# Designing a minibinder against a YmaF family protein

The target is a YmaF family protein from Bacillales, possibly a single domain of it: MHPRIPPAHVHFFKIITSEVLHHHHLLRLYTFSVNGTAYDNHVHQYQGISGIRYGHYHAYYGTTGPAIALQDGTHFHLLEGTVELNAYNTSRGGAVVKSKQIEGHIQELHRHSYAGYSSVGFGYEPW

The starting design is a 74-residue minibinder: NILEEVRLLREDMYIIFAGAKSLRHLPPSLYGILSHEMKELRNFSKKDRKFFRKKFREFRKKFVRMFKERMANQ

In silico complex, binder last:
């Protein structure tokens, strides 16, 4: 391989958080892209919001672990962390709802942990 | 359902554009998303996949315009 920039790519991540207060959330995201290979220990930044459960969601963000090579030359990453505190639709860009006015919602402040592996990379490839 | 897949596409692209610092990094992220989603849609009809790609191009154009406006206001 002649000198050139490694291929730019993203990874897909989909996992269920830990259970807290008798519920969990789905995390679904694409990482930001990186020019990297299976063998250079690169990482990806990521950010996302969880699925909504009991009237709330959680934002989350982080940096993946380094590339983990597979025998076929593809790679994946570990994503792990703790989501942000519960947020509500009206507070996505603002404050959390202050009072317990919404029946059927979980209002107790809480967080969930997550850990899981990404997909292989997707980039400038034909489909 | 193709309409639900298109809704998710818009959300995924929005997140990438919201976090982007420059237009230089956007095409690789967007191509990665499209590449993965088209594999996931392999069993959808040709009409549905064509519709999905059309929506991808529409969203890209809209989000690029919004990004440029955001940068011009800094």
């Amino acid at each position: 391989m002649h000198p050139r920039i490694p291929p730019a790519h993203v990874h897909f991540f989909k996992i269920i958080t830990s259970e807290v207060l008798h519920h969990h959330h789905l995390l679904r995201l694409y990482t930001f892209s990186v020019n990297g290979t299976a063998y250079d220990n690169h990482v990806h930044q990521y950010q996302g919001i969880s699925g909504i459960r009991y009237g709330h969601y959680h934002a989350y963000y982080g940096t993946t672990g380094p590339a983990i090579a597979l025998q076929d030359g593809t790679h994946f990453h570990l994503l792990e962390g703790t989501v942000e505190l519960n947020a509500y639709n009206t507070s996505r860009g603002g404050a959390v709802v202050k009072s317990k006015q919404i029946e059927g919602h979980i209002q107790e402040l809480h967080r969930h942990s997550y850990a899981g592996y990404s997909s292989v990379g997707f980039g400038y490839e034909p489909w | 359902n193709i309409l639900e897949e298109v809704r998710l596409l818009r959300e995924d692209m929005y997140i990438i554009f919201a976090g982007a610092k420059s237009l230089r990094h956007l095409p690789p992220s967007l191509y990665g998303i499209l590449s993965h989603e088209m594999k996931e849609l392999r069993n959808f009809s040709k009409k549905d996949r064509k519709f999905f790609r059309k929506k991808f191009r529409e969203f890209r154009k809209k989000f690029v315009r919004m990004f440029k406006e955001r940068m011009a206001n800094q």

The site lies mostly on the target's strands, which present the aromatic F12, Y30, F122 and Y124, the small A8, V10, G48 and G123, the polar Q47 and the positively charged R28. A target loop adds T31, F32 and S33. The binder meets this surface with its first and second helices.

All structures and binding effects described here come from a structure prediction model, not from experiments. Each candidate carries script-chosen mutations and is compared with the template, the best design so far. Target residues are labelled as such from here on; all others belong to the binder.

## The middle of helix 2

What happens with I33→T and L34→I? In the starting design, I33 rests against target Y30, while L34 has no steady partner.

Result: Predicted affinity decreases sharply, and the model cannot place the binder with confidence. Threonine may be too small and polar to cover the target's ring, though this candidate alone cannot separate the two mutations.

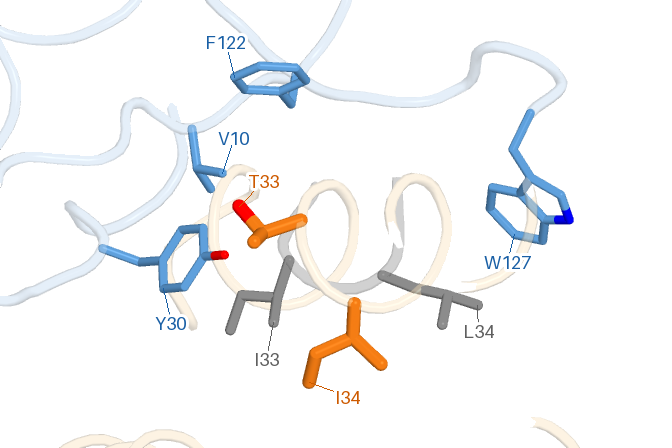
I33→T and L34→I, overlaid on the template's pose near target V10, Y30, F122 and W127, with old side chains gray, new ones orange and target residues blue. In every panel, a dashed line is a polar contact in that particular model; the description keeps to bonds found in a majority of the models.

How does I33→Y fare together with G19→H? I33 lies on target Y30, and G19 in helix 1 only grazes target F32 and Q47.

Result: The modelled interaction gets much weaker, with no reliable pose. Both replacements add bulk, so crowding at either position is plausible.

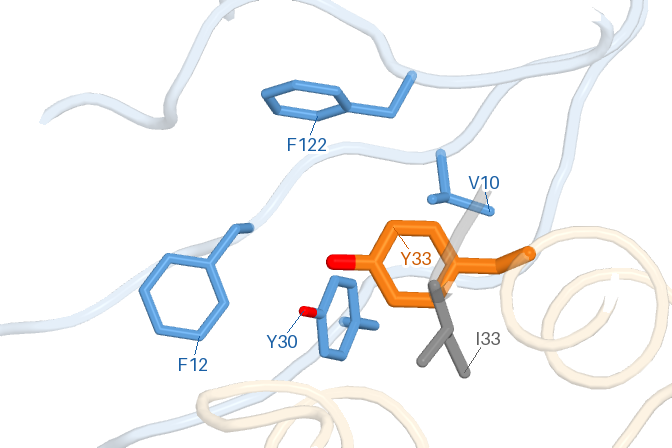
I33→Y, overlaid on the template's pose beside target V10, F12, Y30 and F122.

## Helix 1 and the flanks of helix 2

What do L8→E and P27→I do? L8 in helix 1 leans on target R28, and P27 in helix 2 brushes target Y124.

Result: The pair is predicted to strengthen binding greatly, and this candidate becomes the template. E8 keeps the contact with target R28 and adds a salt bridge, while I27 still only brushes target Y124. S35 now settles against target F122 and G123, although S29 loses a hydrogen bond to target S33. Pairing opposite charges is the likeliest benefit, but replacing proline could also adjust helix 2.

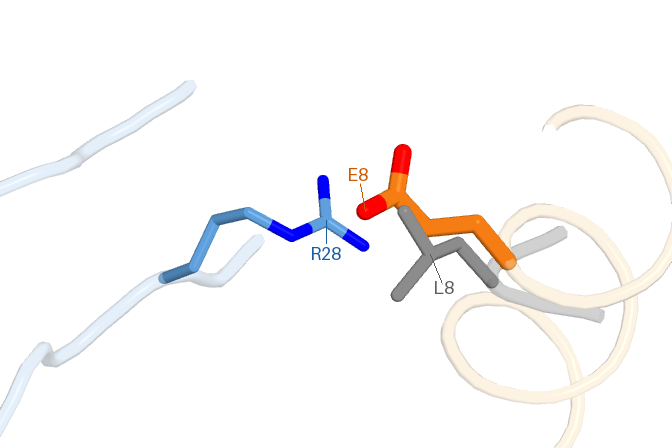
L8→E beside target R28.

What about A20→S with K39→R? The loop residue A20 lightly touches target F32, and K39 in helix 2 lies against target F122.

Result: The predicted effect is strongly negative. S20 has no steady contact, and R39 hardly reaches target F122. I15 loses its hydrogen bond to target Q47, and Y31 and S35 lose packing on target Y124 and F122, respectively. Such scattered losses suggest that the whole binder shifts.

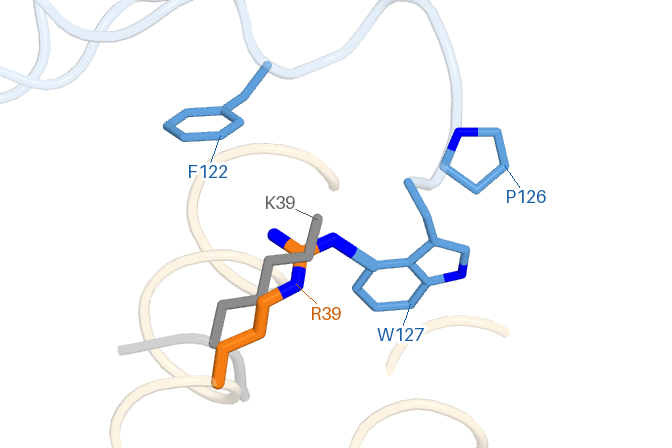
K39→R near target F122, P126 and W127, with the old binder overlaid on the new pose.

How does the interface respond to D12→Q and G19→T? D12 in helix 1 forms a salt bridge with target R28 and touches target Y30, while G19 skims target F32 and Q47.

Result: Predicted affinity falls steeply. Q12 hydrogen-bonds to the backbone of target Y30 and T19 meets target F32, but the salt bridge at position 12 disappears, as does the hold of I15 on target Q47. The new contacts probably cannot repay those losses.

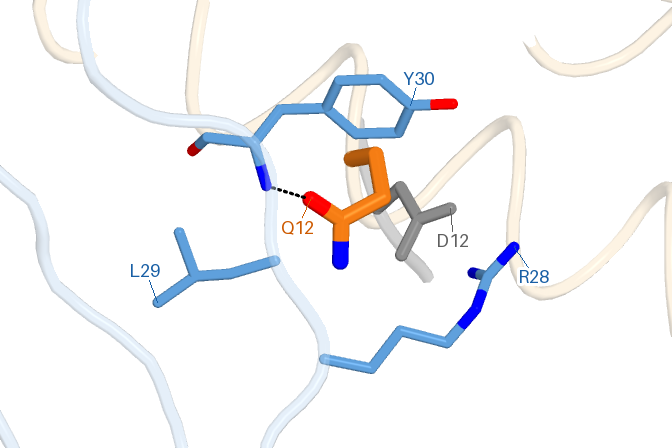
D12→Q beside target R28, L29 and Y30.

What follows from I15→Y and A20→G? I15 sits against target Q47 and I49, with a backbone hydrogen bond to the former, and A20 is at the edge of target F32.

Result: Binding is predicted to weaken severely, and no dependable pose emerges. Tyrosine may not fit where isoleucine does, or glycine may make the loop too flexible.

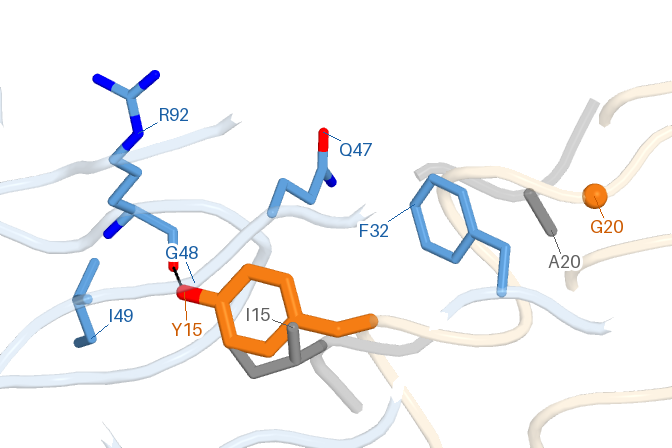
I15→Y and A20→G with target F32, Q47, G48, I49 and R92.

## Around the target's F32 loop

What comes of H25→L and L34→I? H25, early in helix 2, makes only glancing contact with target S33, and L34 has no lasting contact.

Result: Predicted affinity increases, and both mutations join the template. L25 packs against target F32, while I34 remains without a steady partner. Covering an aromatic ring with leucine is the likely gain. Since I34 is tolerated here, I33→T also looks like the cause of the first candidate's decline.

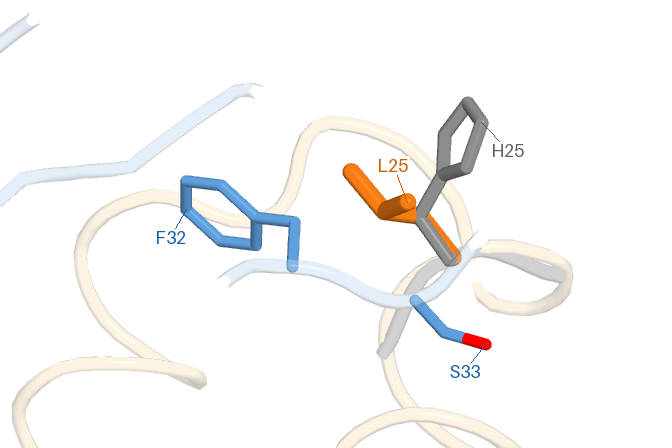
H25→L beside target F32 and S33.

Where do G19→I and P28→H lead? G19 is just within reach of target F32 and Q47, as P28 in helix 2 is of target A8, V10 and S33.

Result: The modelled interaction becomes far weaker, and the binder's placement is uncertain. Histidine, threonine and isoleucine at position 19 all appear in poor candidates, suggesting little room there, although each comes with a second mutation.

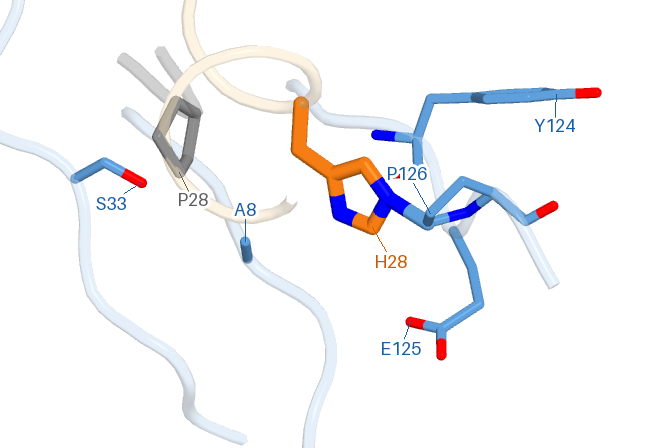
P28→H among target A8, S33, Y124, E125 and P126.

What is the effect of P28→S with G32→Y? P28 grazes target A8, V10 and S33, and G32, a helical turn along, grazes target V10, F122 and G123.

Result: There is a large decrease in predicted affinity. S28 hydrogen-bonds to target S33, and Y32 spreads over target A8, H9, V10, F122 and G123, but S35 loses a hydrogen bond to the backbone of target G123. Despite its new contacts, tyrosine may prevent the close approach that glycine allows.

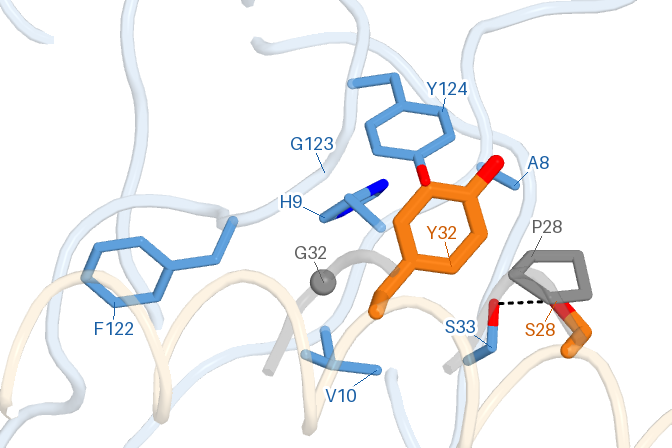
G32→Y and P28→S with target A8, H9, V10, S33, F122, G123 and Y124.

How do I16→E and G32→E play out? I16 in helix 1 rests on target F32, while G32 sits lightly by target V10, F122 and G123.

Result: These mutations are predicted to weaken binding greatly, leaving no trustworthy pose. Both put a negative charge against a mostly nonpolar patch, where shedding water is probably costly.

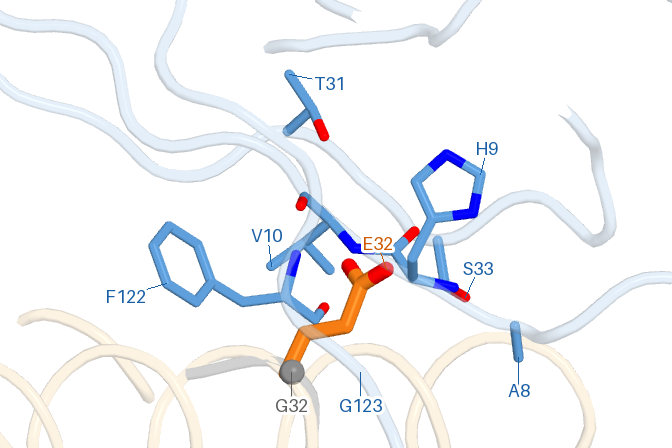
G32→E, overlaid on the template's pose near target A8, H9, V10, F122 and G123.

What changes with I15→W and L25→Y? I15 packs against and hydrogen-bonds to target Q47, and L25 covers target F32.

Result: Predicted affinity drops a long way. W15 contacts target I49 instead of Q47, and Y25 leaves target F32 for a faint touch on target S33. S35 also loses contacts with target F122 and G123. The large rings seem to fit less well than the branched side chains they replace.

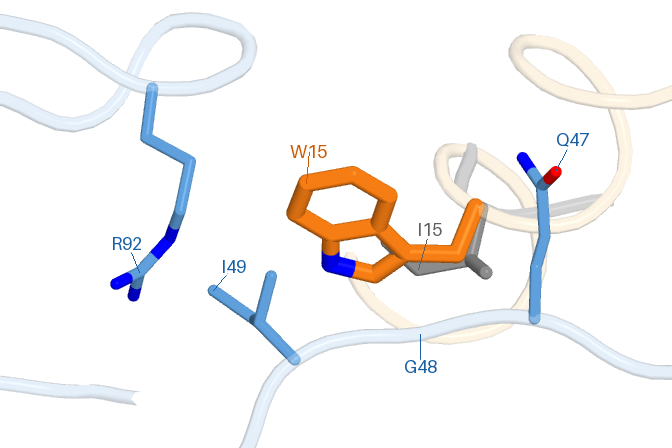
I15→W beside target Q47, G48, I49 and R92.

How does a candidate with S29→T and K39→Y compare? S29 in helix 2 hydrogen-bonds to the backbone of target S33, and K39 lies on target F122.

Result: The modelled interaction gets stronger, making this the new template. T29 keeps the hydrogen bond and adds packing against target V10 and F32, presumably through its extra methyl group. Y39 stays on target F122, offering it an aromatic partner. Either mutation or both could supply the gain.

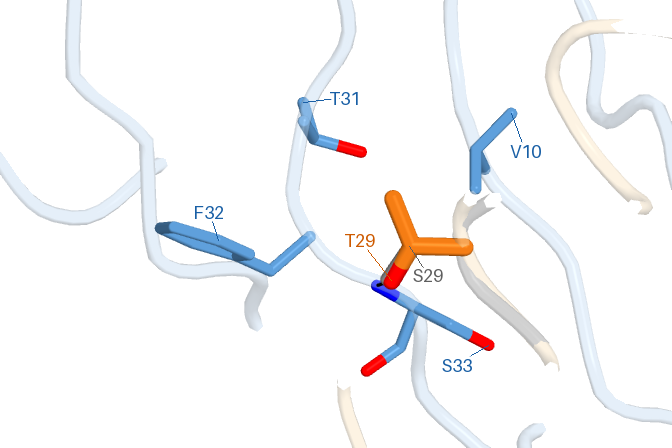
S29→T with target V10, T31, F32 and S33.

## Across the strands, from target R28 to Y124

What happens with D12→W and Y39→F? D12 pairs with target R28 and touches target Y30, while Y39 leans on target F122.

Result: The predicted effect is negative and large. W12 lies against target R28 and Y30 but cannot form a salt bridge, and E37 loses its own bridge to that arginine. F39 has no steady contact. Lost charge pairing is a likely cause, though the missing tyrosine hydroxyl may matter too.

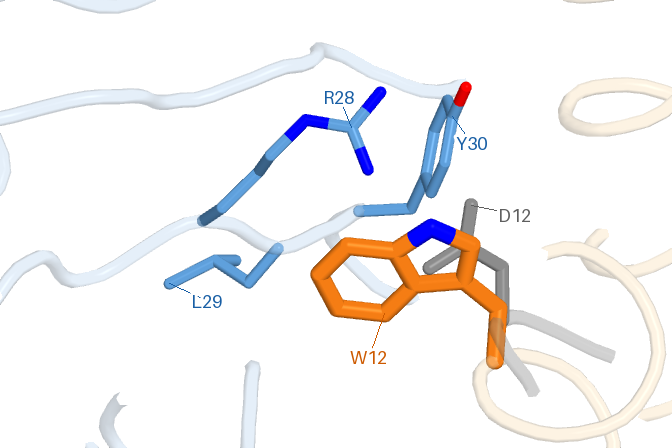
D12→W beside target R28, L29 and Y30.

What do P28→F and G32→L bring? The old residues make only slight contact, P28 with target A8, V10 and S33, and G32 with target V10, F122 and G123.

Result: Binding is predicted to be much weaker. F28 reaches target A8 and W127, and L32 meets target A8, H9, V10 and G123. However, T29 comes off target V10, and S35 and Y39 come off target F122. Added bulk again appears to prop helix 2 away from the strands.

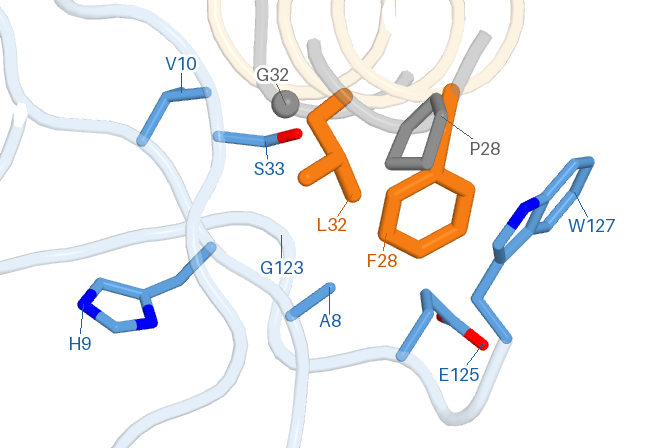
G32→L and P28→F with target A8, H9, V10, G123 and W127.

What about D12→P and S35→F? D12 engages target R28 and Y30, and S35 in helix 2 nestles against target F122 and G123.

Result: Predicted affinity decreases greatly. P12 keeps only the contact with target Y30, F35 scarcely touches target G123, and E8 also loses its salt bridge to target R28. New contacts with target E125 and W127 suggest a shifted binder. Proline removes a charge and may distort helix 1, while phenylalanine may be too big for position 35.

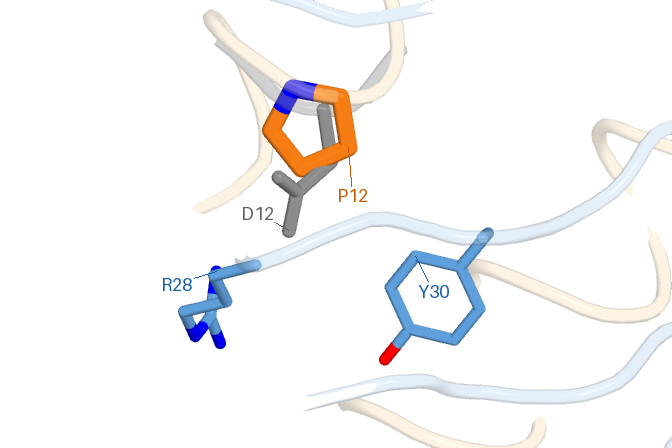
D12→P beside target R28 and Y30.

How do A18→Y and E37→F fare? A18 in helix 1 brushes target Q47, and E37 in helix 2 forms a salt bridge with target R28 and a hydrogen bond with target Y30.

Result: Predicted affinity is essentially unchanged, and the template stays. Y18 still only brushes target Q47, F37 rests on target Y30, and I34 and R53 pick up target W127. The new packing may offset the lost polar contacts.

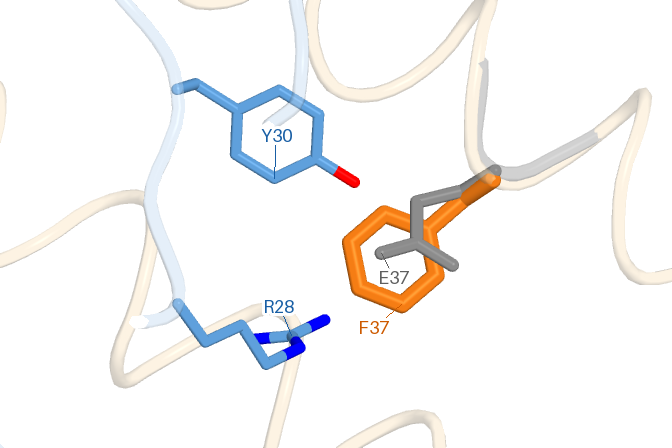
E37→F beside target R28 and Y30.

Where do T29→M and S35→Q lead? T29 sits against target V10 and F32 and hydrogen-bonds to the backbone of target S33, while S35 rests on target F122 and G123.

Result: The pair is predicted to weaken binding greatly. M29 touches target V10, F32 and S33 but has no hydroxyl for the hydrogen bond, while Q35 stays on target F122 and hydrogen-bonds to the backbone of target G123. Despite some gains elsewhere, I15 loses its hydrogen bond to target Q47, I16 moves from target F32 to target Y30, and E37 loses its salt bridge to target R28. The longer side chains may nudge both helices out of place.

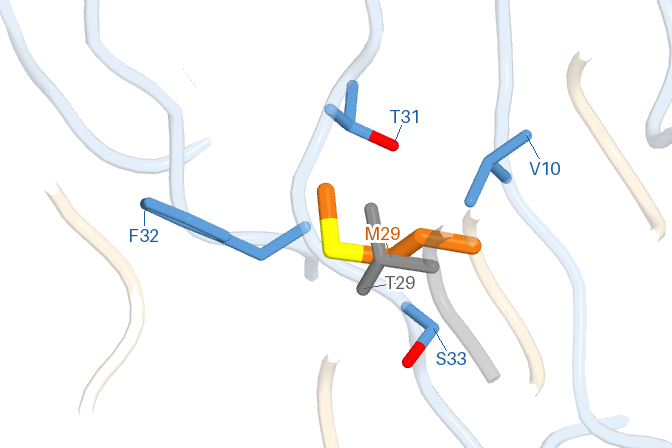
T29→M with target V10, T31, F32 and S33.

What follows from Y31→L and E37→P? Y31 in helix 2 lies against target Y124, and E37 makes its polar contacts with target R28 and Y30.

Result: The modelled interaction gets weaker. L31 holds on to target Y124, but P37 hardly meets target Y30. I15 lets go of target Q47, and Y39 of target F122. A proline at this point in helix 2 may disturb its shape, though leucine could contribute as well.

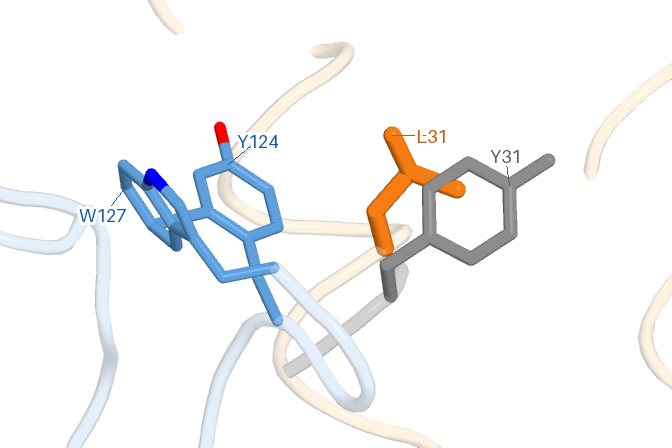
Y31→L beside target Y124 and W127.

## The whole interface

The best design is the template made by S29→T and K39→Y, which also carries L8→E, P27→I, H25→L and L34→I. It is predicted to bind far more strongly than the starting design, and its interface is modelled with confidence.

Its sequence is: NILEEVRELREDMYIIFAGAKSLRLLIPTLYGIISHEMYELRNFSKKDRKFFRKKFREFRKKFVRMFKERMANQ

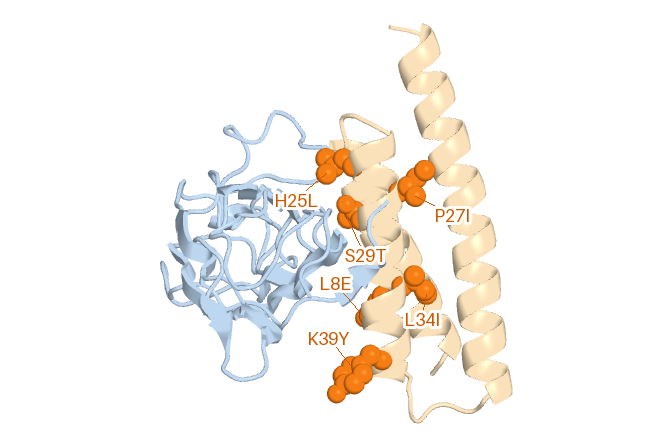
The whole final complex, with the target pale blue, the binder pale orange and the side chains that differ from the start as orange spheres.

The predictions favor acidic side chains around target R28, supplied by E8, D12 and E37. Every candidate that replaces D12 fares much worse, whereas E37 seems more negotiable. They also favor branched, nonpolar side chains: I33 on target Y30, I16 and L25 on target F32, and I15 against target Q47.

Along helix 2, threonine suits position 29, combining a hydrogen bond to the backbone of target S33 with packing on target V10 and F32. Y31 and Y39 give target Y124 and F122 aromatic partners. H36 contacts target F12, Y30 and F122, although no candidate tests it.

Elsewhere the predictions favor keeping G19, A20, P28, G32 and S35, compact residues that probably let the binder sit close. They argue against large rings at positions 15 and 25, negative charge at 16 and 32, and proline at 12 and 37. Because every candidate carries two mutations, each of these preferences remains an inference.